# Side chains at a minibinder's interface with a NADAR domain

The starting design is a 64-residue helical minibinder that rests its second and fourth helices against a NADAR domain-containing protein from Russulales.

Target sequence: MPPAYGVQPVLISGYGPYDGFLHHSSYSILYEGELYPSALHLFEAMKFEDTRPDISARIRDTQSPDEVFAISREAENLTRPDWPSVAMDDVLYLKFRQHGHLRSMLLETGNAPLVYAEPNDHFWGEGHMGQGQNQLGQALMRVRDRLRAELSA

Starting binder sequence: SFEEKFRKSLQSMGDKLVELAQERRAAGASADEILRELDEAYQKETGKSLSPAVLEFFRQVIEQ

A model of the two together, with the target as the first chain:
């Protein structure tokens, strides 16, 4: 996504002030009565919540993001068949609704493009040489728009 | 199972508790007042106290 004239993109990484925007940051989410250690935990657990609740619980109870990925890869053939591509939007919306400081930070980015500056993640991040999909940044921008609209309601 | 009953019970209250906490914080209530109200509402509906982990979660989100 090219930057708009005069507007600098906000770069999101584990080493910057926006590290809390990351899907694997340690901001717990209360969902249907259970605490999930991060948005990544909830997103991956939701893949199995109807078909394999035991796998969903294993993911919820895992401590590290690396273990979340390991469990998800092990069970990838058991992902619910109707898994929506925009489920991360709902997960992040819940996160930013529950964590008011992060919500304020997100709204304060105005209309700046949001970019996950991770060369090794071509789906969620900008990927190598900026050729990635930046799906995390796009989801965050959609959540930012949704939260902004709720202020006008 | 017991875990399923507990999870289902907390599920119906979880959204209401988050909403109550946010409304009370916006009205200027202290964190300690809010946590007591959440625990009382939960006890009224379920007969059980909120777990320490859930109470700490609410404290963190209230004090952000």
């Amino acid at each position: 996504m090219p930057p708009a004239y005069g507007v600098q993109p906000v770069l999101i990484s584990g080493y910057g002030p926006y590290d809390g925007f990351l899907h694997h940051s340690s901001y717990s989410i209360l969902y249907e009565g259970e605490l999930y250690p991060s948005a990544l935990h909830l997103f991956e657990a939701m893949k199995f919540e109807d078909t394999r609740p035991d796998i969903s619980a294993r993911i919820r109870d895992t401590q590290s993001p690396d273990e979340v990925f390991a469990i998800s890869r092990e069970a990838e053939n058991l992902t619910r068949p109707d898994w929506p591509s925009v489920a991360m939007d709902d997960v992040l919306y819940l996160k930013f609704r529950q964590h008011g400081h992060l919500r304020s930070m997100l709204l304060e980015t105005g209309n700046a493009p949001l970019v996950y500056a991770e060369p090794n993640d071509h789906f969620w991040g900008e990927g190598h040489m900026g050729q990635g999909q930046n799906q995390l940044g796009q989801a965050l921008m959609r959540v930012r728009d949704r939260l902004r609209a709720e202020l006008s309601a | 199972s017991f875990e399923e009953k507990f999870r289902k019970s907390l599920q119906s209250m979880g959204d209401k508790l988050v909403e109550l906490a946010q409304e009370r914080r916006a009205a200027g209530a202290s964190a300690d007042e809010i946590l007591r109200e959440l625990d009382e509402a939960y006890q009224k509906e379920t007969g059980k106290s909120l777990s320490p982990a859930v109470l700490e979660f609410f404290r963190q989100v209230i004090e952000q």

On binder helix 4, Phe57 lies against target Ser28, Leu30, Leu35 and Gln98, while Val54 meets target Leu35 and Phe58 meets target Leu30. Binder Gln22, on helix 2, hydrogen-bonds to the backbone of target Arg97, and the terminal Gln64 to target His99. All structures and changes in binding described here are computed, not measured.

Each variant is made from the current lead, the best design so far, and compared with it.

## Around the target's strands

State whether Val18Lys is favourable or unfavourable for binding.

Prediction: Unfavourable. Binder Val18, on helix 2, only grazes target Leu30, Arg97 and Gln98, and the lysine variant cannot be placed reliably. A positive charge may be unwelcome so near Arg97.

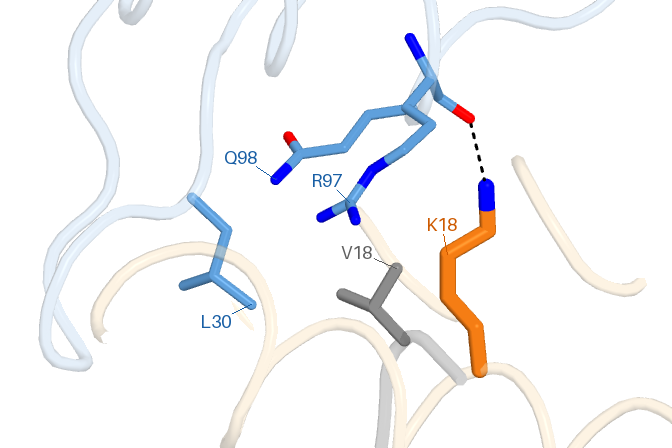
Val18Lys beside target Leu30, Arg97 and Gln98, with the old side chain gray, the new one orange and target residues blue. Throughout, dashed lines are the polar contacts of just the one model drawn; the text goes by what most predictions agree on, which may be fewer bonds.

Rate Phe57Arg for its effect on binding.

Prediction: Harmful, most likely. The binder's ring covers target Leu30 and Leu35, and with arginine no dependable binding position emerges. A flexible, charged side chain is probably a poor cover for this hydrophobic patch.

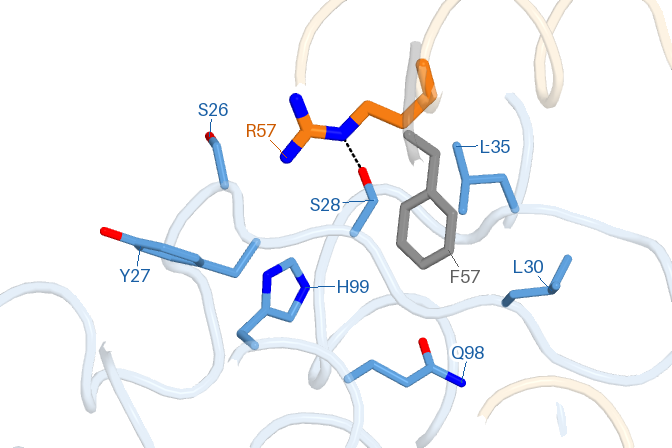
Phe57Arg among target Ser28, Leu30, Leu35 and Gln98.

Would the Gln11Gly variant be expected to bind more weakly than the current lead, or more strongly?

Prediction: More weakly, most likely. Binder Gln11, on helix 1, has no consistent partner in the starting design, and the variant's placement is uncertain, so contacts do not explain the loss. Glycine's flexibility may destabilize the helix.

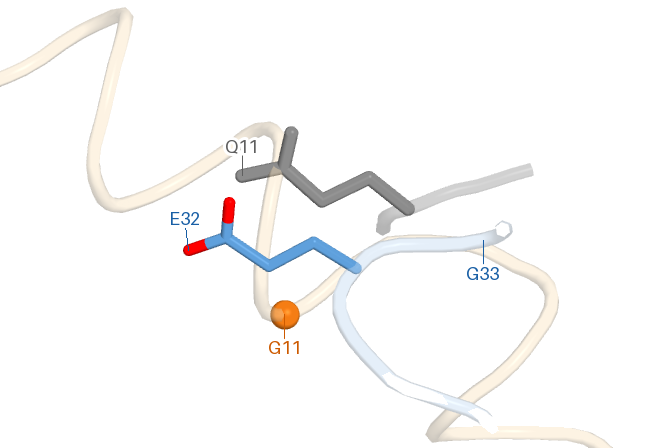
Gln11Gly near target Glu32 and Gly33, with the variant laid onto the earlier design's pose.

Does the Gly14Glu/Gln64Glu variant bind more tightly in the model than the current lead does?

Prediction: Yes, far more tightly, and it becomes the current lead. On binder helix 2, Gly14 hardly reaches target Leu30, whereas Glu14 rests against Leu30 and Glu32 and hydrogen-bonds to the backbone of Glu32 and Gly33. Binder Glu64 keeps the hydrogen bond to target His99 and now also lies against that residue. Both substitutions add contact, so neither can take sole credit.

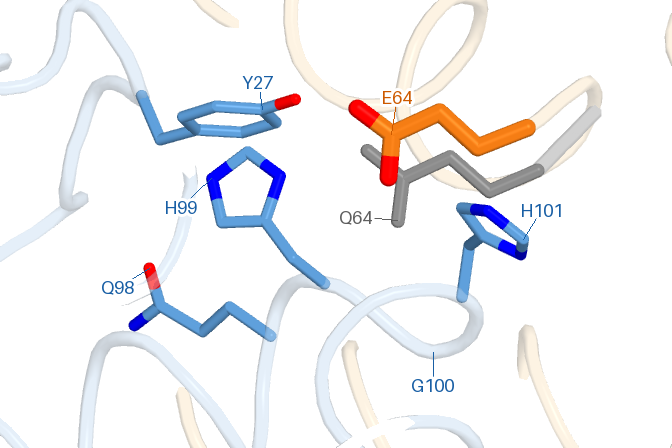
Gln64Glu beside target Tyr27, His99 and His101.

Would Phe58Met/Glu64Gln tighten or loosen the modelled grip on the target?

Prediction: Loosen it greatly. Binder Met58 still meets target Leu30. Gln64 stays against target His99 but hydrogen-bonds to the backbone of Gln98 and Gly100 instead. The binder shifts: its Glu14 reaches target Tyr31 and its Phe57 reaches His99, while its Val18 leaves target Gln98 and its Gln22 loses the bond to Arg97. Losing the ring, the charge or both could be responsible.

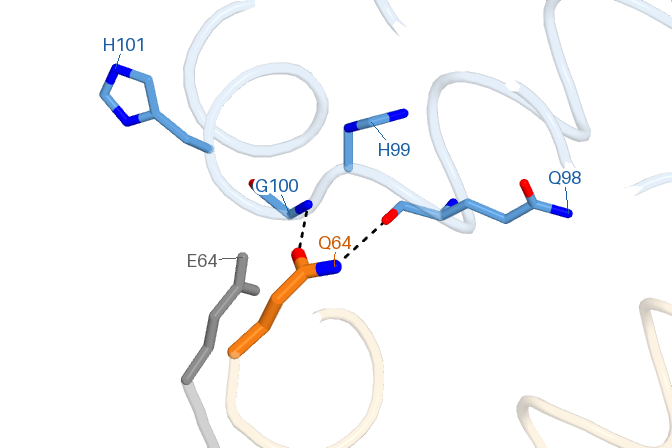
Glu64Gln near target Gln98, His99 and Gly100, with the old binder laid onto the new pose.

State whether Glu14Tyr is favourable or unfavourable for binding.

Prediction: Neither; it looks neutral, and Glu14 stays. Tyrosine gives up the hydrogen bonds to the target backbone but lies against Leu30 and Gly33, while binder Val61 loses touch with target Gln98. The ring's packing may compensate, or those bonds may contribute little.

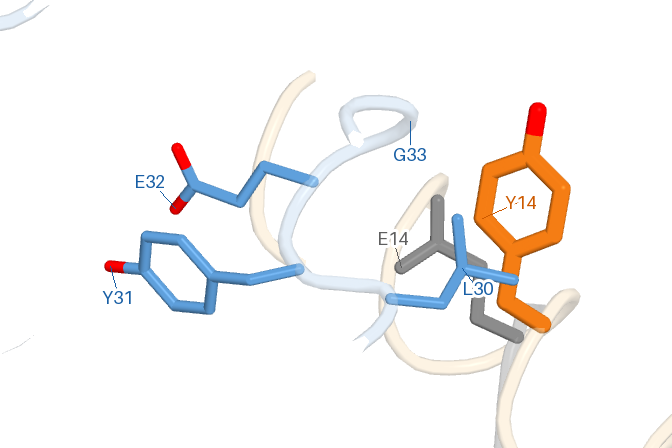
Glu14Tyr beside target Leu30, Tyr31, Glu32 and Gly33.

Rate Gln11Glu/Glu14Leu for its effect on binding.

Prediction: Very harmful, most likely. In the current lead, binder Gln11 hydrogen-bonds to the backbone of target Glu32, but Glu11 finds no lasting partner. Leu14 retains only target Leu30, and binder Val61 parts from target Gln98. Glutamate lacks glutamine's hydrogen-bond donor and may be repelled by Glu32, though this pair alone cannot show which substitution is costly.

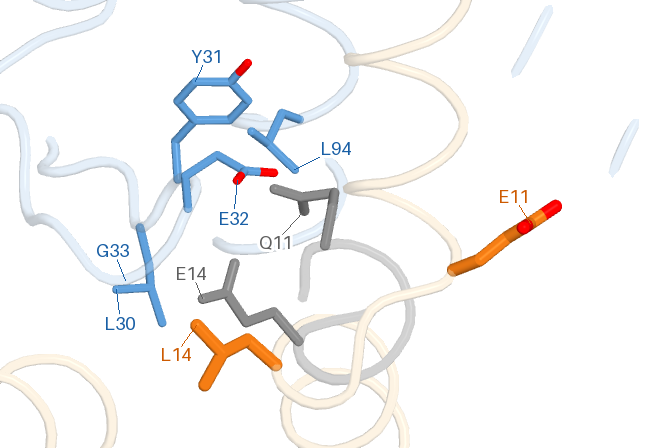
Gln11Glu/Glu14Leu near target Leu30, Glu32, Gly33 and Leu94.

## Helix 4, the tail and their neighbours

Would the Phe58Leu variant be expected to bind more weakly than the current lead, or more strongly?

Prediction: Much more weakly, most likely. Binder Phe58 reaches target Leu30, and the smaller leucine does not hold that contact. Binder Leu10 gains target Leu94, but Gln22 and Val61 lose their respective contacts with target Arg97 and Gln98. Hydrophobicity alone seems insufficient here; the ring's reach and shape probably matter.

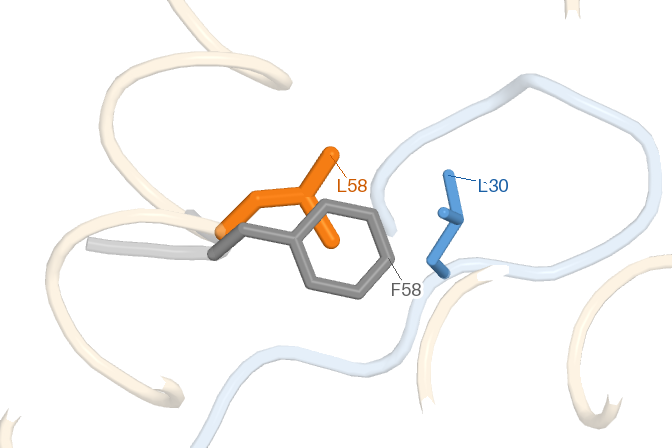
Phe58Leu beside target Leu30.

Does the Val18Ala/Val54Ile variant bind more tightly in the model than the current lead does?

Prediction: No, less tightly. Binder Ala18 still touches target Gln98, but Ile54 meets only target Leu30, where valine meets Leu35 too. Packing is also lost between binder Glu14 and target Glu32, and between binder Val61 and target Gln98. Either change in size could disturb the fit.

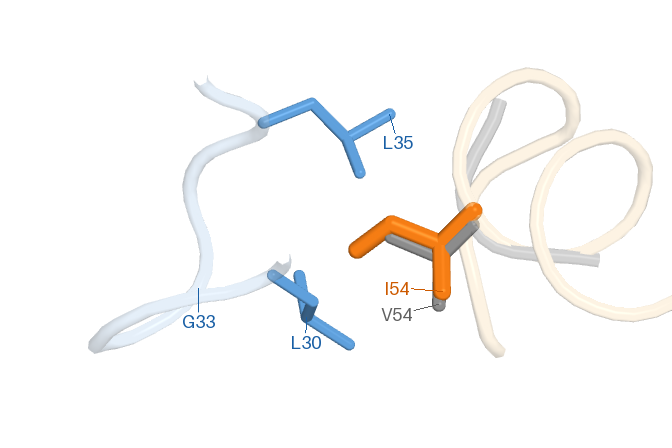
Val54Ile beside target Leu30, Gly33 and Leu35.

Would Ala53Val/Glu64Met tighten or loosen the modelled grip?

Prediction: Loosen it sharply. On binder helix 4, Val53 settles against target Leu35, which alanine only brushes. Met64, however, loses hold of target His99, and binder Val61 leaves target Gln98. The missing polar link to His99 is a plausible cause, although the two substitutions are not separated.

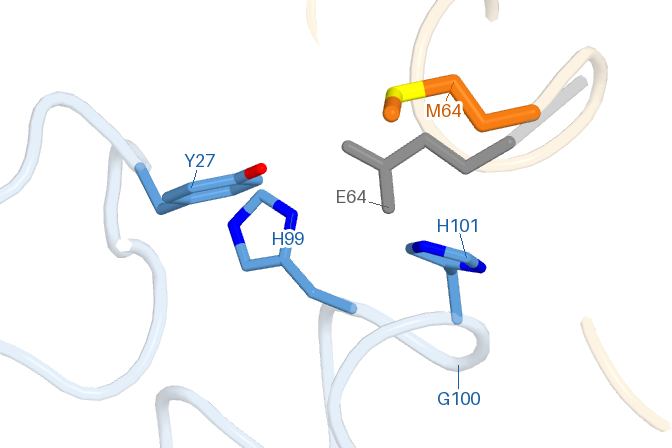
Glu64Met near target Tyr27, His99, Gly100 and His101.

State whether Phe57Tyr/Glu64Gln is favourable or unfavourable for binding.

Prediction: Strongly unfavourable. No reliable arrangement emerges, so there are no new contacts to read. Tyrosine may force a hydroxyl into the site formed by target Ser28, Leu30, Leu35 and Gln98, while glutamine removes the charge beside target His99. Either could contribute.

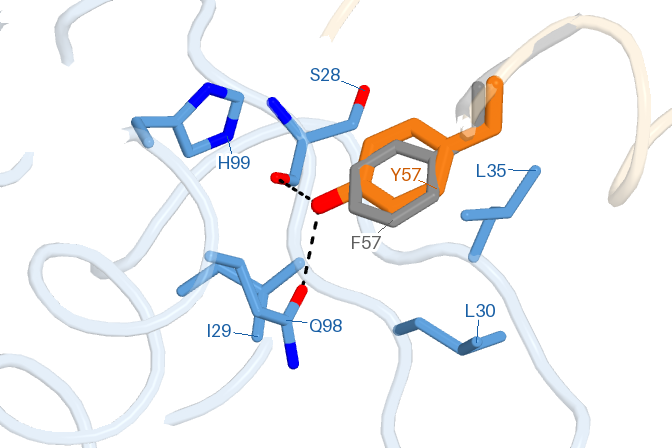
Phe57Tyr among target Ser28, Leu30, Leu35 and Gln98.

Rate Glu14Leu alone for its effect on binding.

Prediction: Neutral, most likely, so Glu14 remains. Leucine keeps the contact with target Leu30 and drops those with Glu32 and Gly33. As with tyrosine, covering Leu30 seems to be enough. This also points to Gln11Glu as the source of the large loss in Gln11Glu/Glu14Leu, at least alongside Leu14.

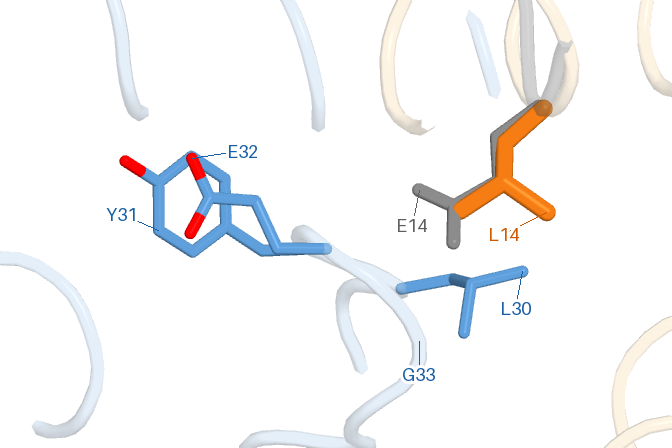
Glu14Leu beside target Leu30, Tyr31, Glu32 and Gly33.

Would the Val61Ser variant be expected to bind more weakly than the current lead, or more strongly?

Prediction: Far more weakly, most likely. Val61, on binder helix 4, nestles against target Gln98 and His99. Serine trades this for a hydrogen bond to the Gln98 backbone. That bond must compete with water and apparently cannot repay the lost nonpolar contact.

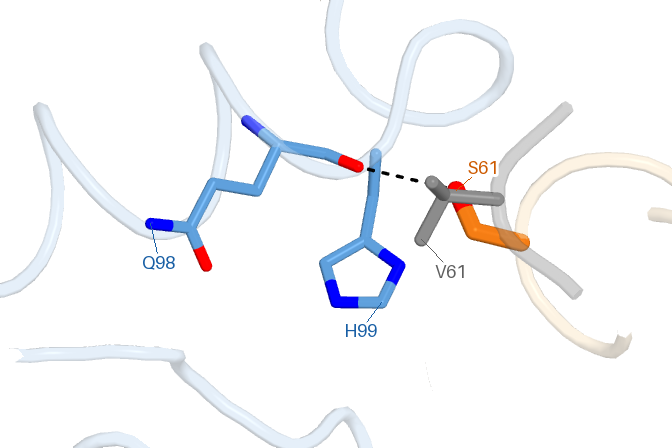
Val61Ser beside target Gln98 and His99.

Does the Val54Leu variant bind more tightly in the model than the current lead does?

Prediction: No, less tightly. Leucine still meets target Leu30 and Leu35. Binder Glu64 gains a hydrogen bond to the backbone of target Gly100, while binder Val61 loses target Gln98. The contacts give no clear reason, but extra bulk may nudge helix 4, as it may with isoleucine.

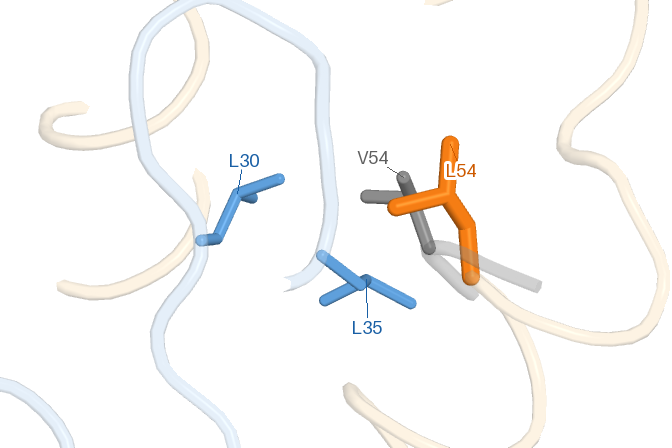
Val54Leu beside target Leu30 and Leu35.

## Helices 1 and 2 against the target's helices

Would Gln22Glu tighten or loosen the modelled grip?

Prediction: Tighten it, and this variant becomes the current lead. Binder Gln22 hydrogen-bonds to target Arg103 and the backbone of Arg97. Glutamate replaces these with a salt bridge to Arg103. The two side chains are nearly the same size, so complementary charge is the likely benefit.

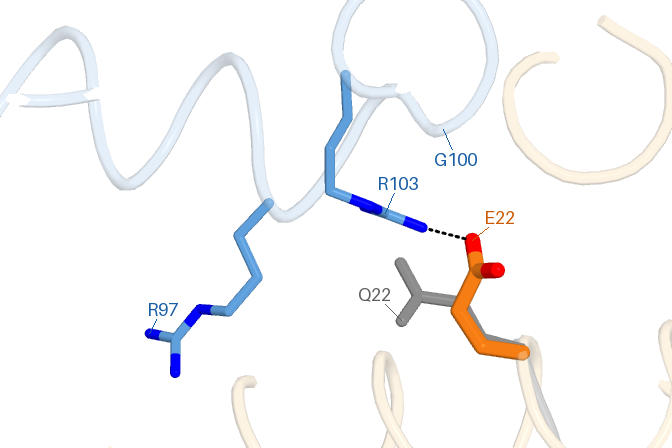
Gln22Glu near target Arg97, Gly100 and Arg103.

State whether Ser9Gln is favourable or unfavourable for binding.

Prediction: Favourable, and it is carried forward. Ser9, on binder helix 1, has no regular target partner. The longer glutamine hydrogen-bonds to the backbone of target Leu30 and Glu32 and lies against Tyr31 and Leu94. The binder shifts, bringing its Phe2 onto target Met46, Trp83 and Pro84. Meanwhile, binder Arg7 loses its packing and salt bridge with target Glu32, and binder Gln11 leaves target Tyr31. The gain may reflect both glutamine's reach and the new seating.

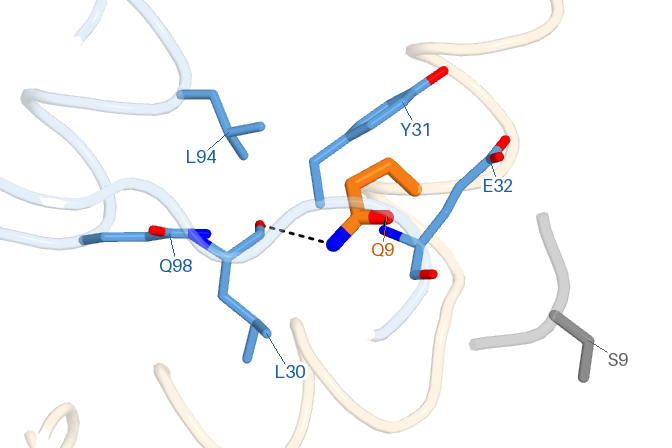
Ser9Gln near target Leu30, Tyr31, Glu32 and Leu94, with the old binder laid onto the new pose.

Rate Phe6Leu/Glu14Asp for its effect on binding.

Prediction: Neutral, most likely, and neither substitution is kept. On binder helix 1, Leu6 retains target Asp90 and Leu94 but exchanges Met46 and Val91 for Tyr93. Asp14 preserves glutamate's contacts. Binder Leu10 gains packing against target Arg97 as binder Asp15 loses it, and binder Val54 picks up target Leu35. These trades appear to balance.

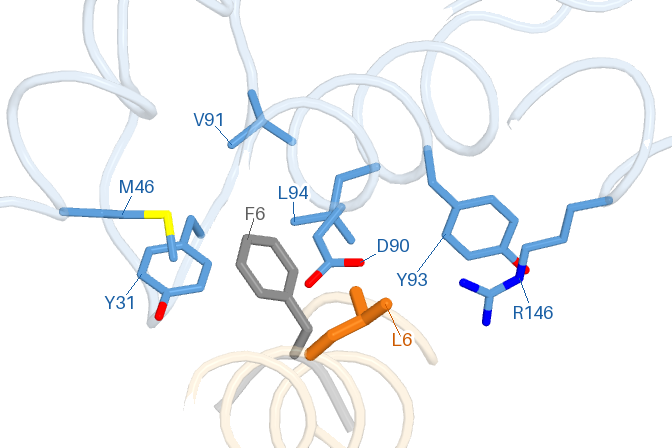
Phe6Leu among target Met46, Asp90, Val91, Tyr93 and Leu94.

## The whole interface

The best design carries Ser9Gln/Gly14Glu/Gln22Glu/Gln64Glu. It is predicted to bind far better than the start, and its interface is modelled with confidence.

Final binder sequence: SFEEKFRKQLQSMEDKLVELAEERRAAGASADEILRELDEAYQKETGKSLSPAVLEFFRQVIEE

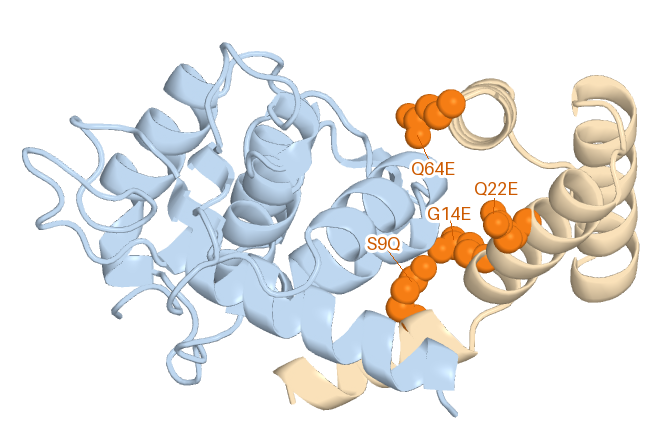
The final complex, with the target pale blue, the binder pale orange and side chains that differ from the start as orange spheres.

The predictions favour a close hydrophobic fit over target Leu30 and Leu35, with phenylalanine at binder positions 57 and 58 and a compact valine at 54. Valine is also preferred to serine at 61. Position 14 is permissive, accepting varied side chains that reach Leu30. On helix 1, Phe2 and Phe6 cover the surface around target Met46 and Asp90, though leucine at 6 is tolerated alongside Asp14.

Around these patches, the predictions favour matched polar groups: glutamine at binder position 9 to reach the target backbone, glutamate at 22 for target Arg103, and probably glutamate at 64 for target His99, although that position only changes in pairs. Binder Asp15 and Glu19 also form salt bridges with target Arg97, as binder Lys5 does with target Glu49 and Asp50.

In the binder, the predictions argue against positive charge at 18 or 57, glycine or glutamate at 11, extra bulk at 54, and giving up the ring at 58.